The target was the energy transducer TonB from Burkholderiales, possibly a single domain of it: MTEGQVQYVRQPTPAFPSISRRLGESGKVVVGIYFSADGFAKRVVLQQSSGFDRLDKAALDAAITAQVTPIRRPGANAETMYLLAAPFNFVLN

The starting binder was a nanobody, numbered sequentially along its chain: QVQLVESGGGLVQAGGSLRLSCAASGSLDEVLGMGWYRQAPGKQRELVAAIFHDGYIHYADSVKGRFTLSRDNAKNTVYLQMNSLKPEDTAVYYCNVVTPSSYWGQGTQVTVSS

The predicted pose of the binder on its target:
């Protein structure tokens, strides 16, 4: 799946865990989000860990709430899933 | 509440094969899948392959066609068959419960010499 073929209806925005902010935890999490053809997130998988379980969980919790515009691809059926790699950057200020 | 035990790592020459095993025990009711991650020195831990509860398998692009993930549900065990190994596959391999997960095994070292 490419970024030019879908748009977020509901963009996943993880909350920075307060404990993680207090402990100085930061980093990048990459979550693979599998969307159904009608645009609902059905499966998430952690593709790259930040090294901090709390940050990884925050990203996964946000990712399952994602929704994109319906996806129309030749050859797809009702069971076809589309994978989007979604980066989440947890930056301390 | 979940225990993961990895085994099967070792030293192998490029082009060789290894088979990793991960046995899970404990409270598995909320597990949606199991998988393998790897971490090379100085790099972030990254997904290698995961098998979901419904049997769907995800492979990282770098291992497609070379690695095969399988599952024995009776033993709560997943196996990673690694063929055509390359030096870039050198890493500590960790079993993990995928989505929603925070359970990691202790890891097993895989070293591929050129």
């Amino acid at each position: 799946m490419t970024e030019g073929q879908v748009q977020y209806v509901r963009q996943p925005t993880p909350a920075f865990p307060s404990i993680s902010r207090r402990l100085g935890e930061s980093g990048k999490v990459v979550v693979g989000i599998y969307f159904s053809a009608d645009g609902f997130a059905k499966r998430v998988v952690l593709q790259q860990s930040s090294g901090f379980d709390r940050l990884d969980k925050a990203a996964l919790d946000a990712a399952i709430t994602a929704q994109v515009t319906p996806i129309r691809r030749p050859g797809a059926n009702a069971e076809t899933m589309y994978l989007l790699a979604a980066p989440f950057n947890f930056v301390l200020n | 509440q979940v225990q993961l035990v990895e085994s099967g790592g070792g030293l192998v020459q490029a082009g060789g094969s290894l088979r990793l095993s991960c046995a899970a025990s404990g409270s598995l009711d909320e597990v949606l899948g199991m998988g393998w991650y790897r971490q090379a020195p100085g790099k972030q831990r990254e997904l290698v392959a995961a098998i979901f509860h419904d049997g769907y398998i995800h492979y990282a692009d770098s291992v497609k066609g070379r690695f095969t993930l399988s599952r024995d549900n009776a033993k709560n065990t997943v196996y990673l068959q690694m063929n055509s190994l390359k030096p870039e596959d050198t890493a500590v391999y960790y079993c993990n419960v995928v989505t929603p997960s925070s359970y990691w095994g202790q890891g097993t070292q895989v070293t591929v010499s050129s």

The site on TonB combined strand residues, notably Tyr34 and the stretch from Arg43 to Gln48, with the loop at Ser49 and Ser50 and a helical face bearing Asp53, Asp56, Lys57 and Leu60. Nothing here was measured in the laboratory: structures and binding effects alike were computed.

In the starting model, nanobody framework residues Tyr37, Gln44, Arg45 and Leu47 hydrogen-bonded to the target backbone, and Trp104 to target Asp53. CDR2 gathered around target Tyr34, Arg43 and Val45, while CDR3 reached target Val44. Each round altered the parent sequence, meaning the best design up to then, and was judged against it.

Round 1 tested H58L in CDR2, and predicted affinity was far lower. His58 had hydrogen-bonded to target Tyr34, whereas the variant could not be placed on TonB with confidence. A leucine side chain cannot form that bond, which plausibly contributed. The parent sequence stayed.

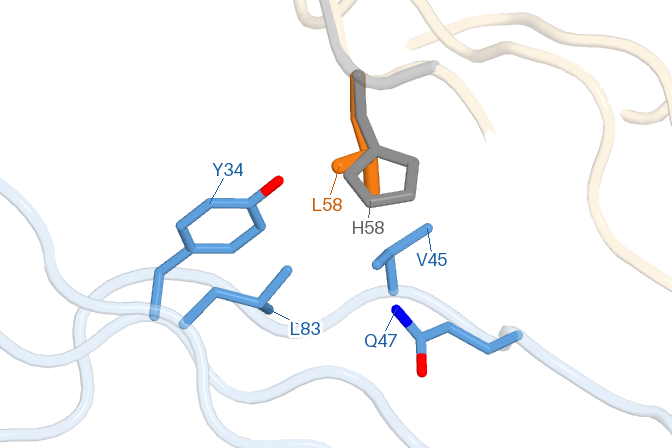
H58L laid onto the earlier pose near target Tyr34, Val45, Gln47 and Leu83, with the old side chain gray, the new one orange and target residues blue. These views use one predicted model apiece and draw its polar contacts as dashes; the discussion ignores those that don't recur across predictions.

The CDR2 pair F52E/D54W, in round 2, came out far behind in the prediction and was dropped. Phe52 had lain against target Arg43 and Val45, and Asp54 had formed a salt bridge with that arginine. No reliable binding mode emerged. Moving the negative charge to position 52 apparently did not compensate, though neither substitution could be blamed alone.

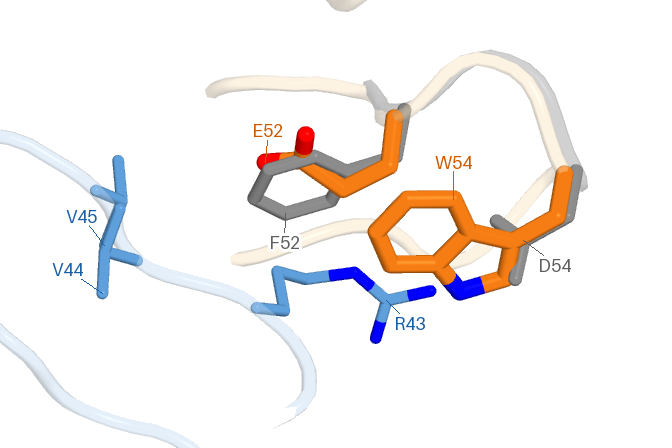
F52E/D54W laid onto the earlier pose, with target Arg43, Val44 and Val45.

Round 3 combined Y56V/T99N, in CDR2 and CDR3, and computed binding went down sharply. Tyr56 had rested on target Tyr34 and Arg43, but the smaller valine only grazed Arg43. Thr99 had touched target Val44 and hydrogen-bonded to its backbone, while asparagine merely brushed Val44 and Leu60. A new contact between binder Val98 and target Val45 did not rescue the pair.

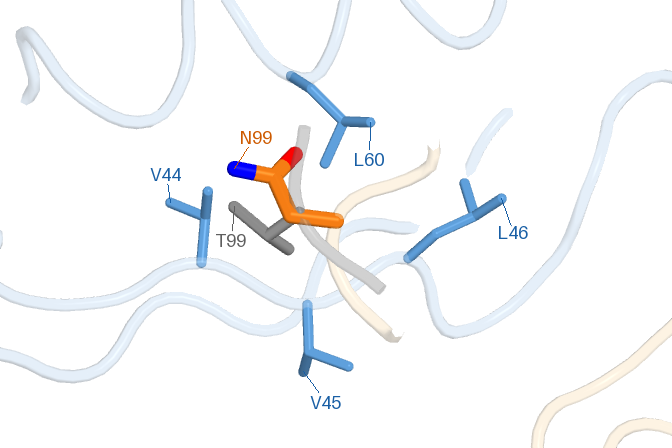
T99N beside target Val44, Val45, Leu46 and Leu60.

In round 4, D54Q was predicted to weaken binding greatly and was discarded. Glutamine is polar but uncharged, so it could not reproduce the salt bridge to target Arg43, and the complex became uncertain. This single substitution suggested that the charge pair helped anchor CDR2.

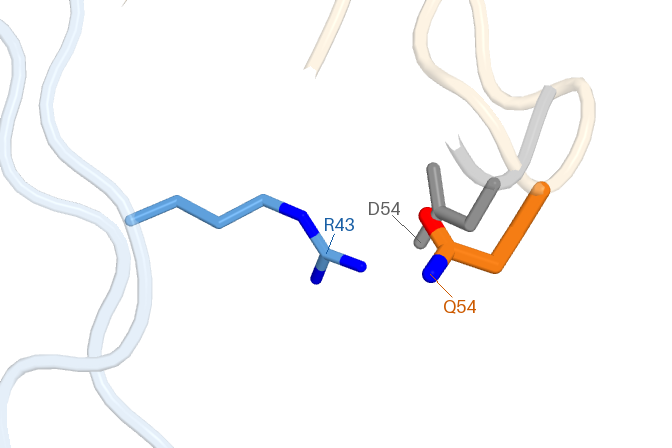
D54Q with target Arg43.

Round 5 brought Y56F/T99M, which came out ahead in the prediction and became the parent sequence. Phe56 kept the packing against target Tyr34 and Arg43 without tyrosine's hydroxyl. Met99 gave up the threonine's hydrogen bond and had no stable contact in this model. Elsewhere, binder Leu47 gained packing against target Leu46, and binder His58 against target Tyr34. A snugger fit may have explained the gain, but the credit belonged to the pair.

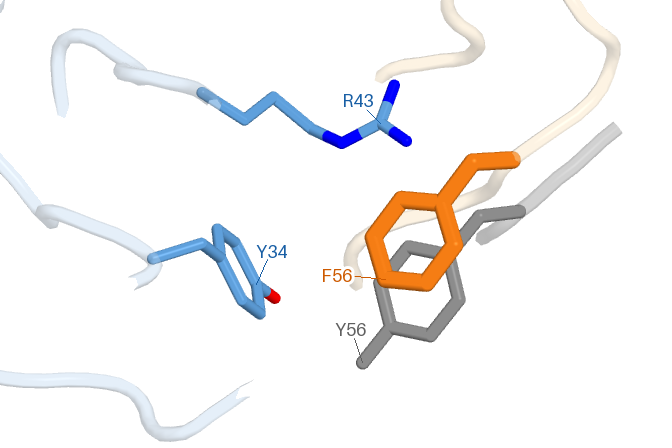
Y56F with target Tyr34 and Arg43.

P100Y, a CDR3 substitution in round 6, was predicted to be deleterious and was not kept. Proline and tyrosine both just skimmed target Lys57, so the large ring added little, while binder Phe52 lost its contact with target Val45. Proline restricts the backbone, and replacing it may have loosened the loop.

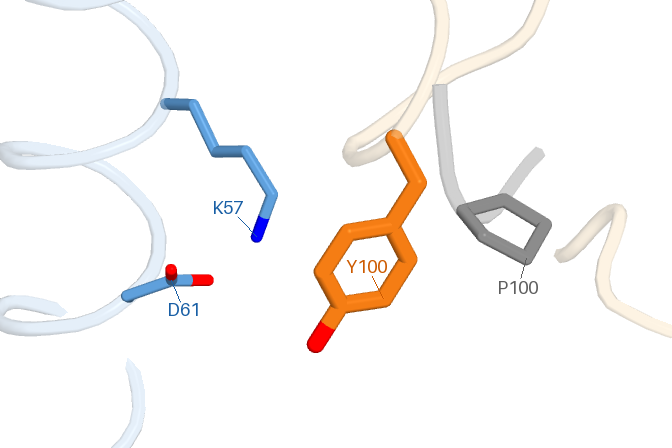
P100Y near target Lys57 and Asp61.

With D54Y in round 7, predicted affinity was much lower, leaving the parent sequence in place. The salt bridge to target Arg43 was removed and no dependable pose was found. Aromatic rings can stack against arginine, but here a ring seemed a poor replacement for a carboxylate.

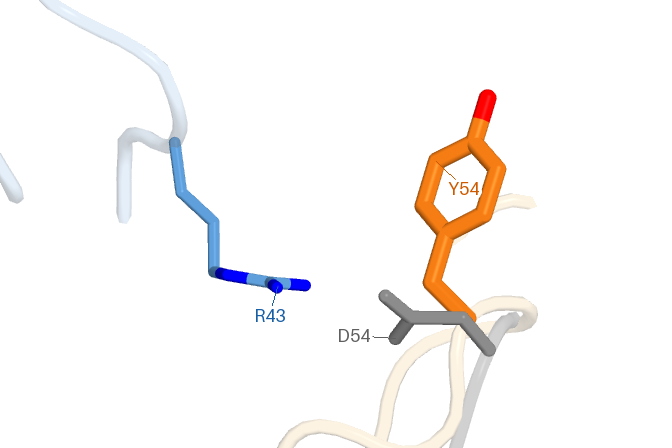
D54Y laid onto the earlier pose, with target Arg43.

Round 8 tried F56L, and computed binding fell steeply, so Phe56 stayed. The phenyl ring had packed against target Tyr34 and Arg43, but with leucine the binder's placement was uncertain. Hydrophobicity alone appeared insufficient beside two flat partners, a phenol ring and a guanidinium group.

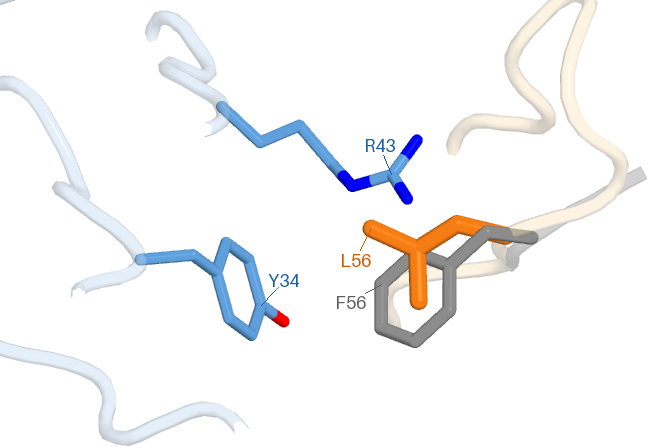
F56L laid onto the earlier pose, with target Tyr34 and Arg43.

F56Q followed in round 9 and finished far behind in the prediction. The nanobody adopted a different pose, in which Gln56 hydrogen-bonded to target Arg22 instead of resting on Tyr34 and Arg43. That bond belonged to another arrangement altogether and was no improvement to the original interface. The variant was set aside.

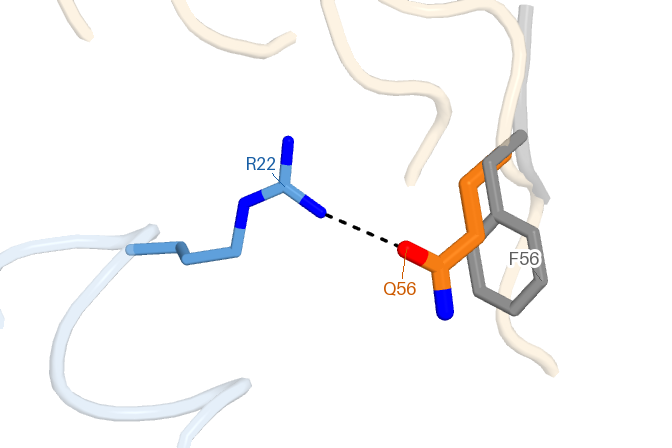
F56Q with target Arg22, the old binder laid onto the new pose.

In round 10, F56D was predicted to be strongly deleterious and was rejected. An acid might have seemed a natural partner for target Arg43, yet the pose shifted and Asp56 formed a salt bridge with target Arg22. Position 56 seemed to need a packing surface more than a complementary charge.

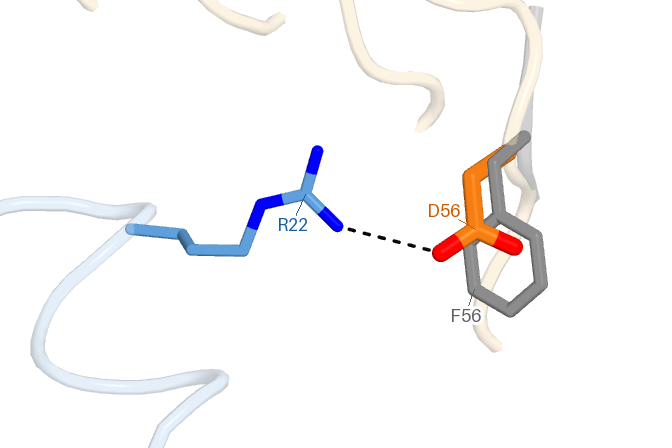
F56D with target Arg22, the old binder laid onto the new pose.

Round 11 paired D29S/F56Y, which was predicted to weaken binding substantially and was not retained. Position 29, in CDR1, had no lasting target contact with either side chain. Tyr56 still lay against target Tyr34 and Arg43, but the extra packing that binder Leu47 and His58 had gained in round 5 disappeared. This was consistent with a preference for phenylalanine, although an indirect effect of D29S could not be excluded.

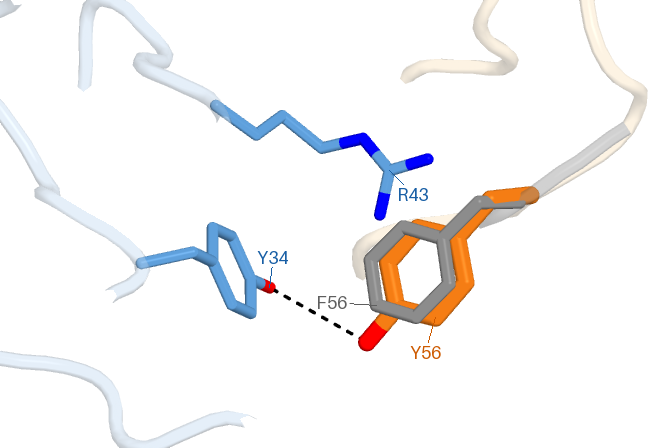
F56Y with target Tyr34 and Arg43.

For H53N, the CDR2 substitution of round 12, predicted affinity was higher, and the variant became the parent sequence. Neither histidine nor asparagine held a contact with TonB, so the contacts did not explain the result. An influence on the loop's shape, between binder Phe52 and Asp54, was one possibility.

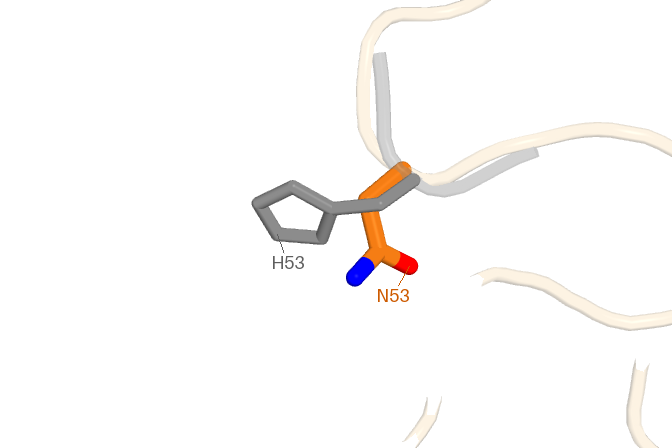
H53N, with no target residue close enough to be drawn.

Round 13 introduced F52L/M99I, predicted to be roughly neutral, and the parent sequence was retained. Leu52 packed against target Arg43 and Val45, where the parent's Phe52 reached only Arg43. Met99, which by now touched target Val44, gave way to an isoleucine with no persistent contact. Either both positions tolerated these hydrophobic swaps, or a gain offset a loss.

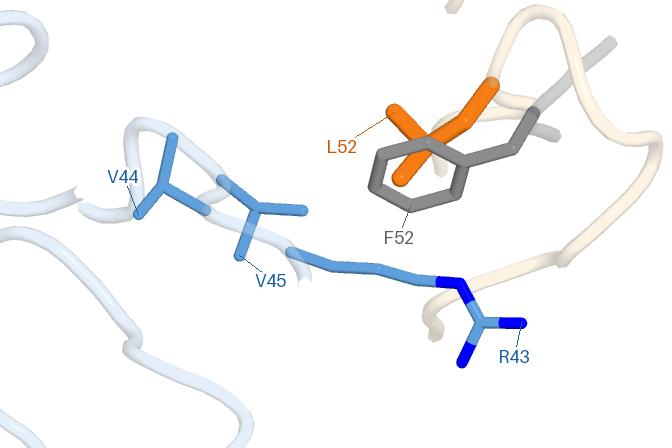
F52L with target Arg43, Val44 and Val45.

G33Y/S102L, in CDR1 and CDR3, was predicted to strengthen binding in round 14 and was carried forward. Gly33 had made no stable contact, whereas Tyr33 packed against target Val45 and hydrogen-bonded to the backbone of target Leu46. Ser102 had only grazed target Asp53, but Leu102 settled against target Lys57 and Leu60, whose aliphatic carbons suit a nonpolar partner. Binder Pro100 also gained a backbone hydrogen bond to Lys57, while binder Leu47 lost its packing on Leu46. Both larger side chains probably filled unused space, though their contributions were not separated.

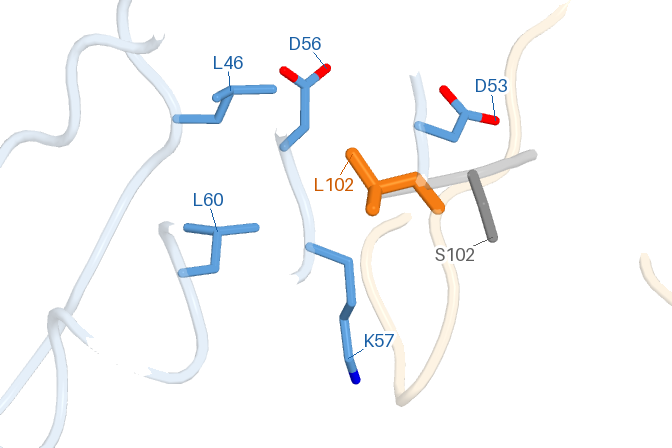
S102L with target Leu46, Asp53, Asp56, Lys57 and Leu60.

Round 15 made D54Y/F56W, and computed binding went down, so neither was adopted. Trp56 preserved the packing against target Tyr34 and Arg43, but Tyr54 found no steady partner. Given round 7, the missing salt bridge to Arg43 was the likelier cause, and the effect of tryptophan alone remained unknown.

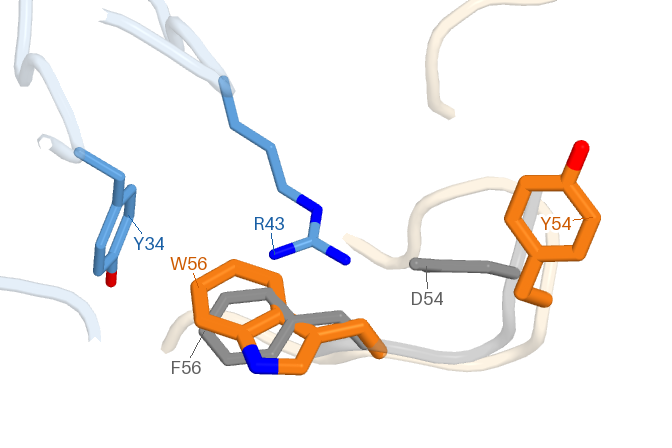
D54Y/F56W with target Tyr34 and Arg43.

In round 16, H58W came out behind in the prediction, and histidine stayed. His58 had hydrogen-bonded to target Tyr34 and packed against both Tyr34 and Val45. Tryptophan kept only the Tyr34 packing. Its bulkier ring carries a hydrogen-bond donor too, but apparently could not position it suitably.

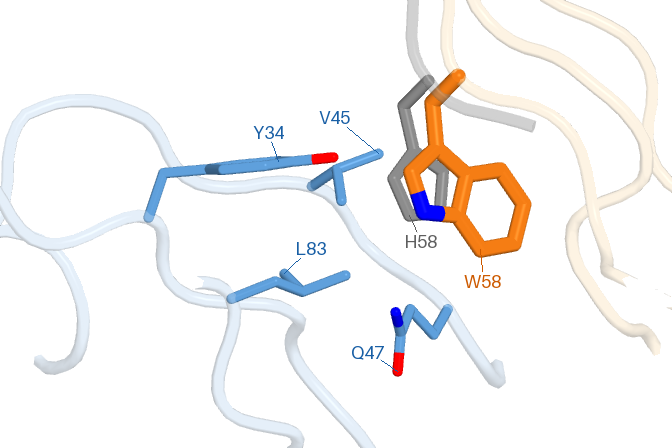
H58W with target Tyr34, Val45, Gln47 and Leu83.

Predicted affinity was lower for F56V/L102T in round 17, and the pair was dropped. Val56 still met target Arg43 but no longer reached Tyr34. Thr102 left target Lys57 and Leu60 and only brushed target Asp53, much as serine had. Both side chains were smaller and both lost packing, so either could have contributed.

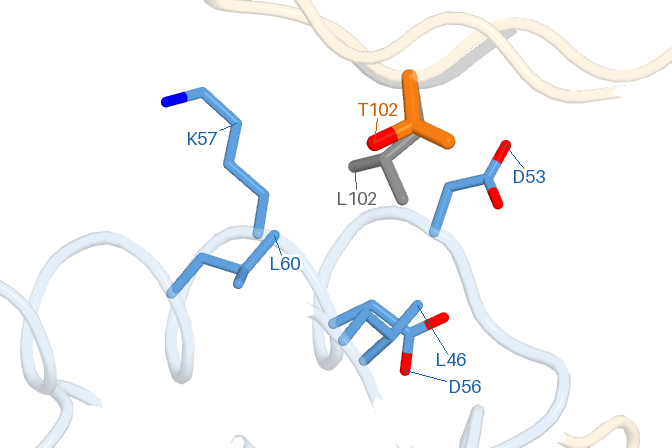
L102T with target Leu46, Asp53, Asp56, Lys57 and Leu60.

H58R, in round 18, was predicted to weaken binding severely and was discarded. The contacts with target Tyr34 and Val45 gave way to another pose, with Arg58 against target Ala37 and Asp38 and hydrogen-bonded to the backbone of target Ile71. Together with the leucine and tryptophan results, this suggested that the original spot suited a compact, polar ring.

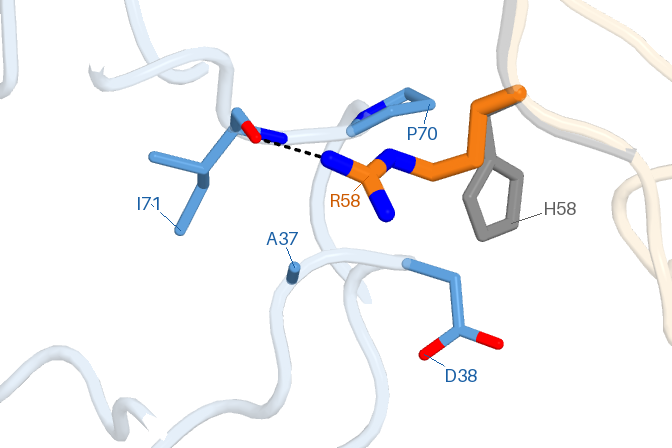
H58R with target Ala37, Asp38, Pro70 and Ile71, the old binder laid onto the new pose.

Round 19 tested L102I, which left computed binding about the same, so leucine was kept. Isoleucine packed against target Asp56 and Lys57 instead of Lys57 and Leu60, and binder Phe52 picked up a contact with target Val44. The helix seemed to accept either shape of medium-sized hydrophobic side chain.

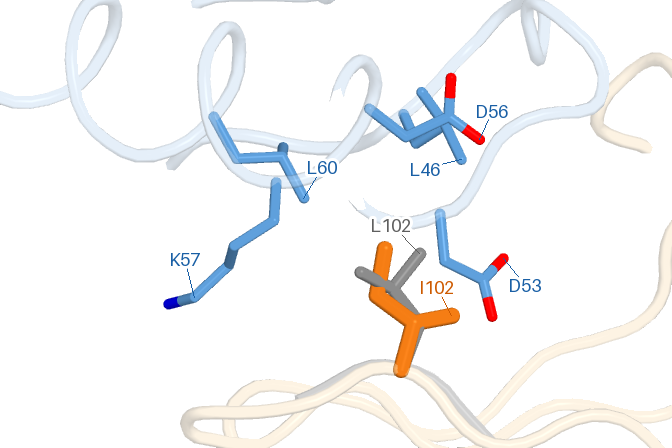
L102I with target Leu46, Asp53, Asp56, Lys57 and Leu60.

The best design overall came from round 14 and carried G33Y/H53N/Y56F/T99M/S102L. It came out far ahead of the starting nanobody in the prediction, with a confidently modelled interface.

Its sequence was: QVQLVESGGGLVQAGGSLRLSCAASGSLDEVLYMGWYRQAPGKQRELVAAIFNDGFIHYADSVKGRFTLSRDNAKNTVYLQMNSLKPEDTAVYYCNVVMPSLYWGQGTQVTVSS

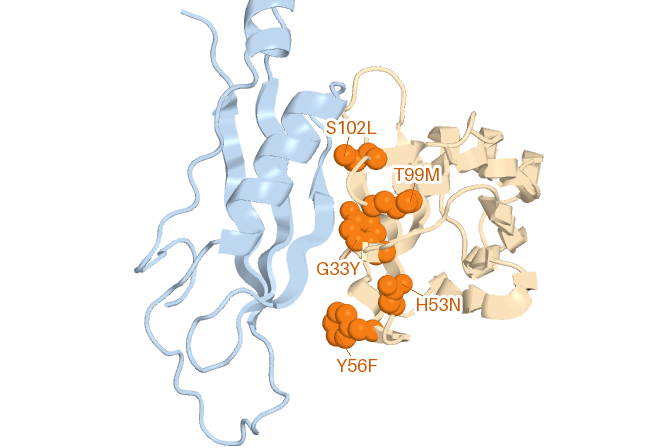
The final complex, with the target pale blue, the binder pale orange and side chains that differ from the start as orange spheres.

The predictions favored three CDR2 features around target Tyr34 and Arg43: a negative charge at binder position 54, an aromatic ring at 56 and histidine at 58. Phenylalanine was the best-supported ring at 56. Hydrophobic residues appeared acceptable at binder positions 52 and 99, and asparagine was preferred to histidine at 53 for reasons the contacts did not reveal.

Beyond CDR2, the favored design used Tyr33 against target Val45 and the Leu46 backbone, Pro100 beside target Lys57, and leucine at 102 against the helix, where isoleucine did about as well. Binder framework residues Tyr37, Gln44, Arg45, Leu47 and Trp104 supplied hydrogen bonds in both the starting and final models, although their importance was never tested by substitution.

The predictions argued against removing the charge at binder position 54, placing aliphatic or small polar residues at 56, exchanging His58 for leucine, tryptophan or arginine, or replacing Pro100 with tyrosine. What they favored for this TonB surface was a well-fitted CDR2 with added packing along the neighboring strand and helix.